# Minibinder substitutions against a Pseudomonas tRNA methyltransferase

The binder covered a broad surface of the Pseudomonas tRNA (adenine(22)-N(1))-methyltransferase, made up largely of β-strands with adjoining loops and helices. Two binder strands paired with target strands, and a helix lay across neighboring side chains. All structures and binding outcomes were computed rather than measured, and may be mistaken.

Target sequence: MAATPFQAANRTVAYNGLTQHITVRLADGLAAIEAGDDITAVSLCGMGGETIRDILDSGKAHLNGRERLILQPNGGEQPLRQWLMENGYQILHEELLRENRFYYEIIVAERAEAMTYTAEQLYFGPLQMQARSREFLAKWQRILREKRKTLASLEQARQAVPEQKVQEIVQQVKWIVQLLA

Starting binder: MSRRVVVYLEIPLTEGARVLHLRPDGDDPPPFRVVDGVLRLSEDLSGYPEVRRRVLLVVLEDARRRERER

Modelled complex:
């Protein structure tokens, strides 16, 4: 029988002699926050961006609005950035790195006066677009290839695909081509 | 997909920073040790995934910033 993640976390903390410094809790997302914890940062990692968004949205009443969010989505960055903007978070820092064949993003945000990001900024990352690192450009070149293949496949199976999905991918290809020009 | 939430609450020994860290699995060793009452990254992180190291460094930089502002 595999150990639960909660049990595994407790064993890891204890094995490393950290029980006086790290508290492990089992909770439904941000419900882990208890009164008097005085949380200054929330780190959500190793999950899809939609999952991170859902955790933040369902649990936002537990936040005092001064916490720094340190987020590592595995895909789904656009819906996560959308949620950040809609809930009054400013994106303060973005990182992108490659490890083996995979690209990973880190998004750092805090509540601030309302920010307005364009649809493209939400899609690519407002600070990623400014930095234009080698890894960022390589990531989007790969995605462009993948989306062009998807469009070709959808054209071959035209009767089975909703028009809205095709138009979404077409728009994304247009944005990526513009980005990489 | 489902509500499987493992939560670390990482508390730096210095004042001013309390971090809630959520991950879907909790069996990676924490890459910390206590030195003079302060959580520090372990010296050998060669086997630790790079993306997780970067997240931890971002967390620690925020904690250091808050300490300086304290």
């Amino acid at each position: 029988m595999a150990a639960t993640p909660f049990q595994a976390a407790n064993r890891t903390v204890a094995y490393n002699g950290l029980t006086q410094h790290i508290t492990v809790r089992l909770a439904d997302g941000l419900a882990a926050i208890e009164a008097g914890d005085d949380i200054t940062a929330v780190s959500l990692c190793g999950m899809g961006g939609e999952t991170i968004r859902d955790i933040l949205d369902s649990g936002k009443a537990h936040l005092n609005g001064r916490e720094r969010l340190i987020l590592q989505p595995n895909g789904g960055e656009q819906p996560l950035r959308q949620w950040l903007m809609e809930n009054g978070y400013q994106i303060l820092h973005e990182e992108l790195l490659r490890e083996n064949r995979f690209y990973y993003e880190i998004i750092v945000a805090e509540r601030a006066e309302a920010m307005t990001y364009t649809a493209e900024q939400l899609y690519f990352g407002p600070l990623q677009m400014q930095a234009r690192s080698r890894e960022f450009l390589a990531k989007w070149q790969r995605i462009l290839r993948e989306k062009r293949k998807t469009l070709a496949s959808l054209e071959q199976a035209r009767q089975a695909v909703p028009e809205q999905k095709v138009q979404e991918i077409v728009q994304q290809v247009k944005w990526i081509v513009q980005l990489l020009a | 997909m489902s509500r499987r939430v493992v939560v670390y609450l990482e508390i730096p020994l210095t004042e001013g920073a309390r971090v809630l860290h959520l991950r879907p699995d909790g069996d990676d060793p924490p890459p910390f040790r206590v030195v003079d009452g302060v959580l520090r990254l372990s010296e050998d992180l060669s086997g630790y995934p790079e993306v997780r190291r970067r997240v931890l460094l971002v967390v620690l930089e925020d904690a250091r910033r808050r300490e300086r502002e304290r």

Each trial was compared with the parent sequence, the best design up to that point. Residues belong to the binder unless assigned to the target.

## Trial 1: p.Val6Arg, p.Tyr8Ala, p.Glu10Gln

The predicted consequence of p.Val6Arg, p.Tyr8Ala and p.Glu10Gln for complex formation was a large gain. The first strand shifted register: backbone hydrogen bonds to target Arg25 and Thr23 passed from Val7 and Leu9 to Ala8 and Gln10, and Arg6 added one to target Ala27. Val7 took over from Val6 against target Pro5 and Phe6.

Tyr8's packing on target Ala9, Val13, Ile22 and Val24 was given up. Gln10, unlike the peripheral glutamate, reached target Ile39 and hydrogen-bonded to target Asp37, which would tend to repel an acid. The new pairing probably helped, although no substitution was isolated. This variant became the parent sequence.

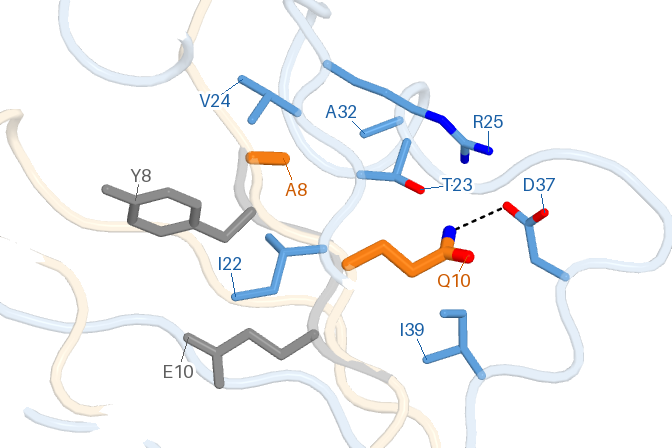
Substitutions p.Glu10Gln and p.Tyr8Ala near target Thr23, Arg25, Asp37 and Ile39, with old side chains gray, new ones orange and target residues blue. Dashes in these pictures mark polar contacts in a single prediction; only those that persist from model to model count as bonds in the text.

## Trial 2: p.Gln10Val, p.Arg18Gln

The p.Gln10Val, p.Arg18Gln mutant looked like a large step backward in the predictions. Val10 lost the glutamine's bonds to target Thr23 and Asp37. Gln18 still touched target Ile39 but lacked the arginine's hydrogen bonds to target Asp37, Thr40 and Ala41. Both strands appeared to have loosened, and the parent sequence was retained.

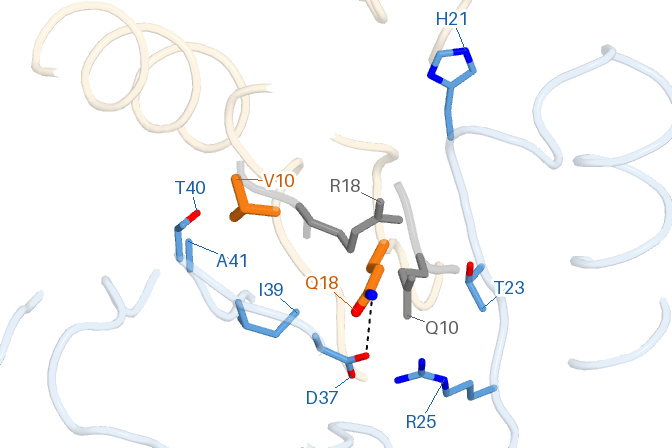
Substitutions p.Arg18Gln and p.Gln10Val near target Thr23, Asp37 and Thr40, with the old binder superposed on the new pose.

## Trial 3: p.Val7Trp, p.Arg66Tyr

With p.Val7Trp and p.Arg66Tyr, the binder was expected to bind about as tightly as before. Trp7 kept the valine's contacts with target Pro5 and Phe6, reached target Ala9 and formed a backbone bond to target Ala27. Tyr66 still rested on target Thr40 without hydrogen-bonding to it, and the salt bridges from positions 65 and 66 to target Glu110 disappeared. Gains and losses may have offset each other. Neither substitution was kept.

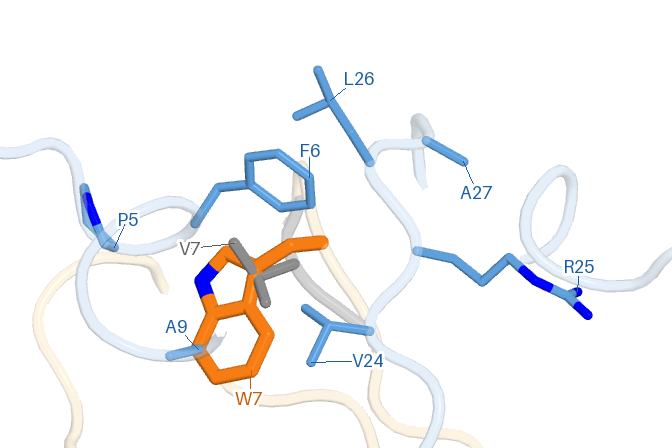
Substitution p.Val7Trp beside target Pro5, Phe6, Ala9 and Ala27.

## Trial 4: p.Leu20Met, p.Asp27Pro, p.Asp62Glu

For p.Leu20Met, p.Asp27Pro and p.Asp62Glu, the modelled effect on association was a large loss. Met20 preserved the leucine's packing on target Ala32, Ile33 and Ile39. Loop residue 27, previously free, touched target Ala8, and Glu62 retained the salt bridge to target Arg68. Ile11 and Glu50 lost some packing, but the contacts did not explain so large a decline. The parent sequence stood.

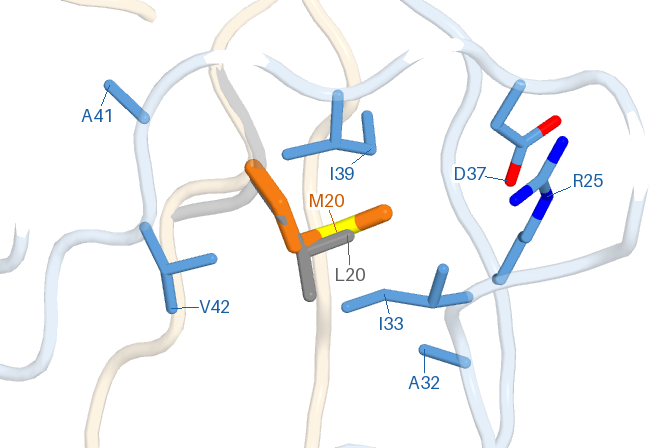
Substitution p.Leu20Met among target Ala32, Ile33 and Ile39.

## Trial 5: p.Pro12Arg, p.Pro29Leu

The p.Pro12Arg, p.Pro29Leu mutant appeared, by prediction, to be an improvement. Pro12 had only packed on target His21, whereas Arg12 formed a backbone hydrogen bond with it, plausibly because proline lacks the amide hydrogen used in strand pairing. In the loop, Leu29 extended the proline's contact with target Thr12 to target Ala9 and Val13, a largely nonpolar helical patch suited to leucine. Arg6 also gained a salt bridge to target Asp28. Both substitutions entered the parent sequence, their separate contributions unknown.

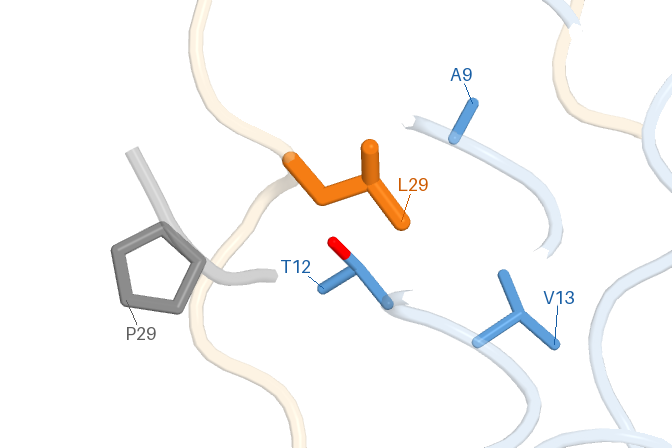
Substitution p.Pro29Leu against target Ala9, Thr12 and Val13, with the old binder superposed on the new pose.

## Trial 6: p.Arg12Gly, p.Leu22Asn

With p.Arg12Gly and p.Leu22Asn, binding was expected to weaken. Gly12 kept the backbone bond to target His21, though glycine generally destabilizes strands. Leu22 had packed on target Gly29 and Leu44; the polar Asn22 lost the former contact and probably suited this nonpolar site less well. Val5 also left target Met47 and Ile55. The variant was set aside.

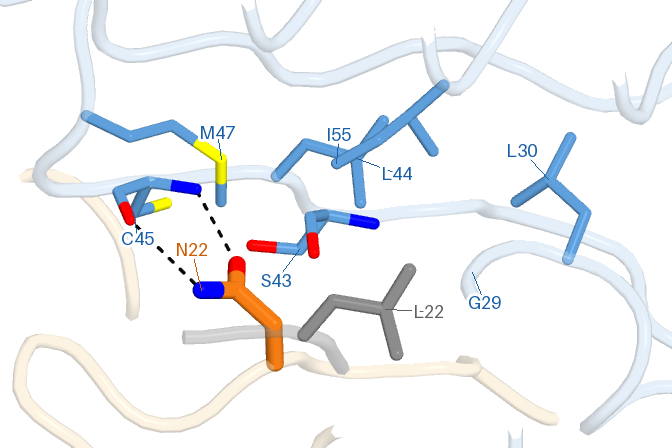
Substitution p.Leu22Asn near target Gly29, Leu44 and Cys45.

## Trial 7: p.Leu22Lys, p.Arg65Asp

The computed result of p.Leu22Lys and p.Arg65Asp was a severe loss in complex formation. The binder could not be placed reliably, so explanations rested on the earlier contacts. Lysine would bring a charge to the nonpolar site at target Leu44, and aspartate would replace the helix's Arg65 salt bridge to target Glu110 with repulsion. Neither was carried forward.

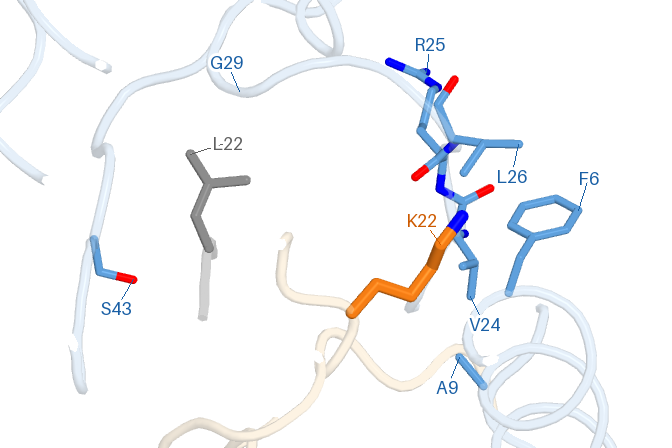
Substitution p.Leu22Lys, with the variant superposed on the earlier pose and target Leu26, Gly29 and Ser43 drawn.

## Trial 8: p.Pro49Asp, p.Glu50Ile, p.Arg54Glu

The p.Pro49Asp, p.Glu50Ile, p.Arg54Glu mutant looked much poorer in the model. Asp49 placed a negative charge near target Glu99, and Ile50 lost the glutamate's packing and backbone bond there. Glu54 gave up the arginine's salt bridge to target Glu95 and its packing on target Leu97 and Ile106. This acidic patch probably disfavored the added negative charge around the start of the helix. The parent sequence was unchanged.

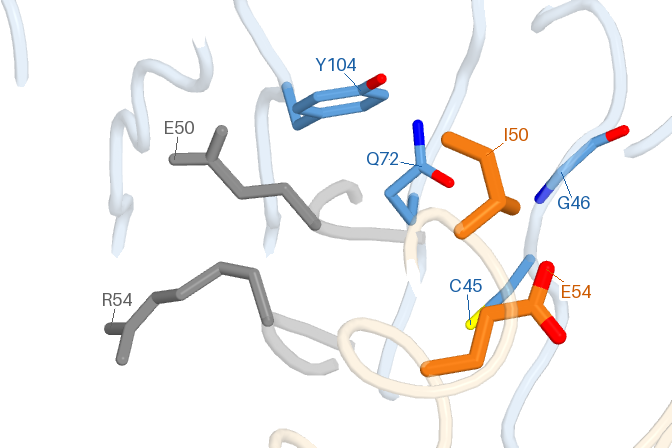
Substitutions p.Arg54Glu and p.Glu50Ile with target Gln72 and Tyr104, the old binder superposed on the new pose.

## Trial 9: p.Ala8Pro, p.Arg12Tyr

With p.Ala8Pro and p.Arg12Tyr, the binder was expected to bind far less tightly. The pose shifted, and backbone bonds from positions 6, 8 and 12 to target Ala27, Arg25 and His21 were lost. Proline, unable to donate a backbone hydrogen bond, may have interrupted the pairing, although an effect of Tyr12 could not be excluded. Both were discarded.

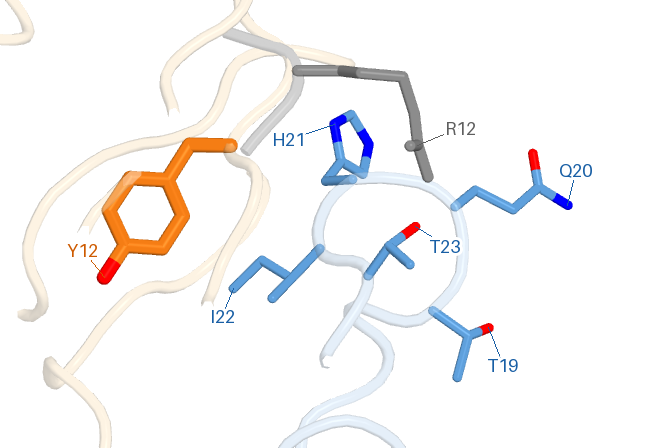
Substitution p.Arg12Tyr near target His21, Ile22 and Thr23.

## Trial 10: p.Pro24Glu, p.Glu50Pro

The predicted consequence of p.Pro24Glu and p.Glu50Pro for binding was a loss. Loop residue 24 moved from target Gly46 to target Met47, while Val5 lost its hold on target Gly29, Met47 and Ile55. Pro50 still touched target Glu99 but lacked the glutamate's backbone bond to it. Removing a like charge there evidently did not offset these changes, and the parent sequence remained.

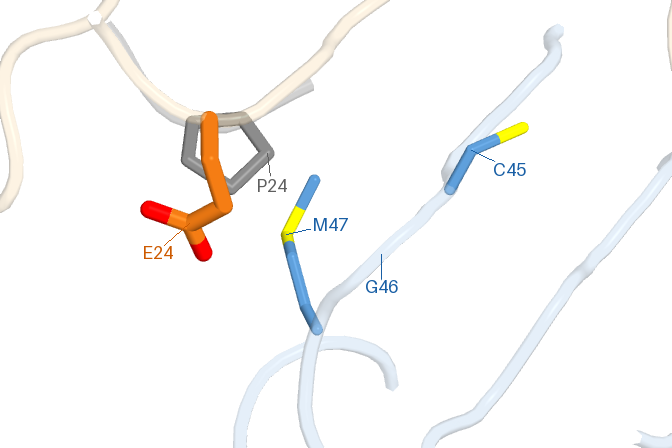
Substitution p.Pro24Glu beside target Gly46 and Met47.

## Trial 11: p.Pro49Asp, p.Arg54Lys, p.Arg65Thr

The p.Pro49Asp, p.Arg54Lys, p.Arg65Thr mutant appeared to be a major setback in the calculations. No dependable pose emerged. Lysine conserved the charge at position 54 but might not reproduce arginine's broad contact with target Glu95, Leu97 and Ile106. Thr65 could not form a salt bridge with target Glu110, and Asp49 again added an acid near target Glu99. None was adopted.

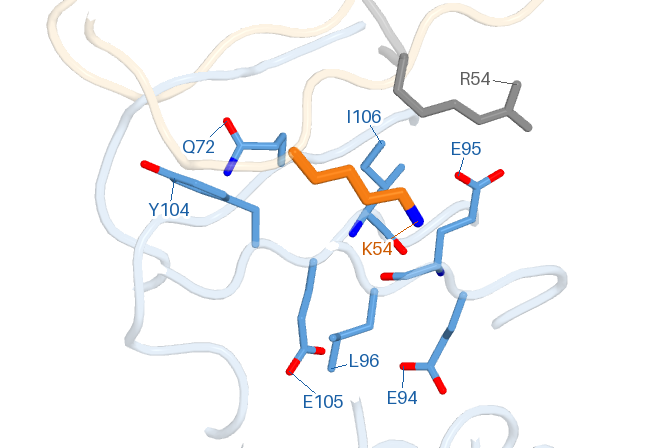
Substitution p.Arg54Lys near target Glu95 and Ile106, with the variant superposed on the earlier pose.

## Trial 12: p.Leu20Val, p.His21Tyr, p.Arg33Lys

With p.Leu20Val, p.His21Tyr and p.Arg33Lys, expected affinity was essentially unchanged. The smaller Val20 lost target Ala32 but kept its packing on target Ile33 and Ile39 and its strand pairing. Tyr21 exchanged the histidine's hydrogen bond to target Ser43 for packing on target Ser43 and Cys45, and position 33 stayed peripheral. The preserved pairing may explain the tolerance. The parent sequence was kept.

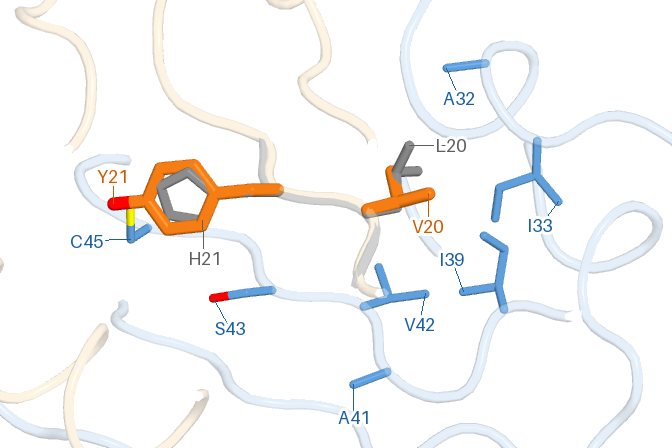
Substitutions p.Leu20Val and p.His21Tyr near target Ile33, Ile39, Ser43 and Cys45.

## Trial 13: p.Arg23Thr, p.Val34Lys, p.Asp62Asn

For p.Arg23Thr, p.Val34Lys and p.Asp62Asn, the modelled effect on complex formation was a decline. Position 23 remained marginal, and Lys34 packed on target His21 as valine had. Neutral Asn62 still touched target Arg68 but lost the salt bridge, and the bridge from Arg6 to target Asp28 also disappeared. These lost charge pairs offered a plausible explanation. The substitutions were dropped.

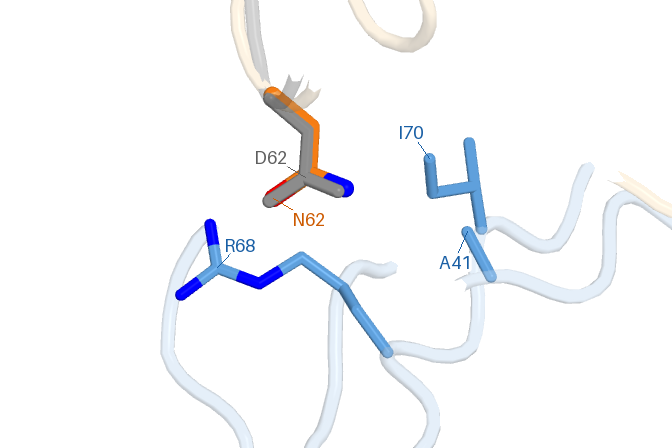
Substitution p.Asp62Asn near target Arg68 and Ile70.

## Trial 14: p.Leu20Asn, p.Val51Ala, p.Arg65Pro

The p.Leu20Asn, p.Val51Ala, p.Arg65Pro mutant looked like a large step backward in predicted binding. Its placement was uncertain. Asparagine would put a polar group against target Ile33 and Ile39, alanine would reduce the valine's packing on target Gln72, Leu97 and Tyr104, and proline could distort the helix. Any of these could have contributed, and the parent sequence was retained.

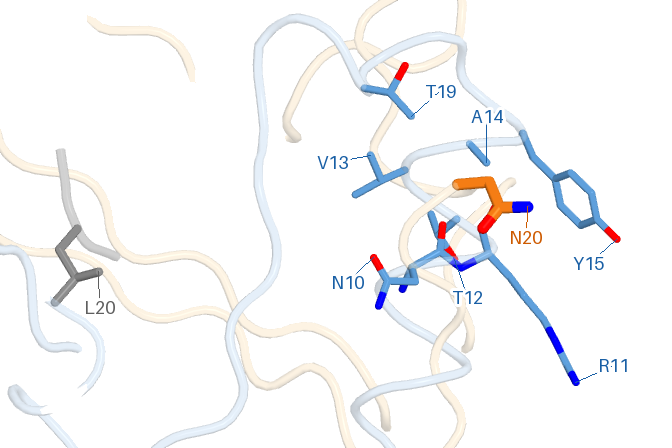
Substitution p.Leu20Asn, with the variant superposed on the earlier pose and target Thr12, Val13 and Tyr15 drawn.

## Trial 15: p.Ile11Leu, p.Leu22Met

With p.Ile11Leu and p.Leu22Met, the binder was expected to bind about equally well. Leu11 still packed on target Ile22. Met22 reproduced the leucine's packing on target Gly29 and Leu44 and its backbone bonds to target Ser43 and Cys45. Together with the asparagine and lysine variants, this suggested a nonpolar preference at position 22. Neither substitution was carried forward.

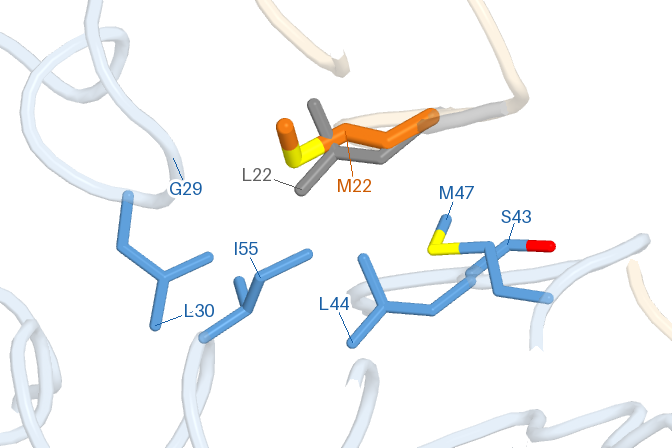
Substitution p.Leu22Met near target Gly29, Ser43 and Leu44.

## Final design and interface requirements

The best design came from trial 5 and carried p.Val6Arg, p.Tyr8Ala, p.Glu10Gln, p.Pro12Arg and p.Pro29Leu. It was predicted to bind far better than the starting binder, with a confidently modelled interface.

Final binder: MSRRVRVALQIRLTEGARVLHLRPDGDDLPPFRVVDGVLRLSEDLSGYPEVRRRVLLVVLEDARRRERER

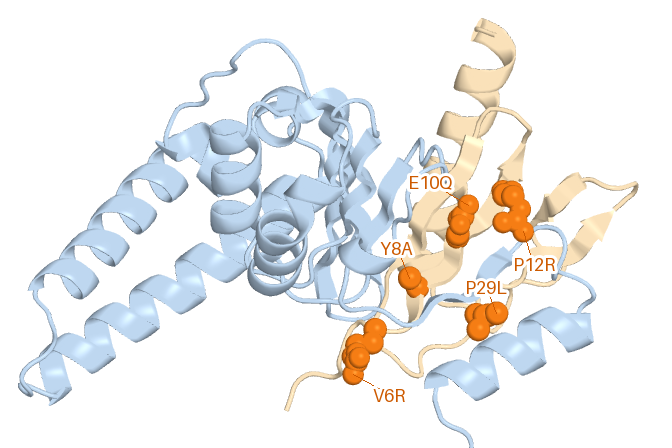
The final complex, with the target pale blue, the binder pale orange and side chains that differ from the start as orange spheres.

Because substitutions were always combined, preferences at single positions remained inferences. The predictions favored uninterrupted backbone pairing on two fronts: positions 6, 8, 10 and 12 along target residues 21–27, and positions 18, 20 and 22 along target residues 40–45, with Gln10 and Arg18 beside target Ile39. They favored nonpolar side chains at positions 7, 20, 22 and 29, and helix valines 51, 55, 58 and 59 covered the surface around target Ile70, Leu97 and Ile106. Charge pairs were best retained between Arg54 and target Glu95 and between Asp62 and target Arg68. Arg65 faced target Glu110, and every variant replacing it fared badly, although its salt bridge was lost without net cost in trial 3.

The predictions argued against proline within the paired strands, polar residues at positions 20 and 22, and additional acids near target Glu95, Glu99 and Glu110.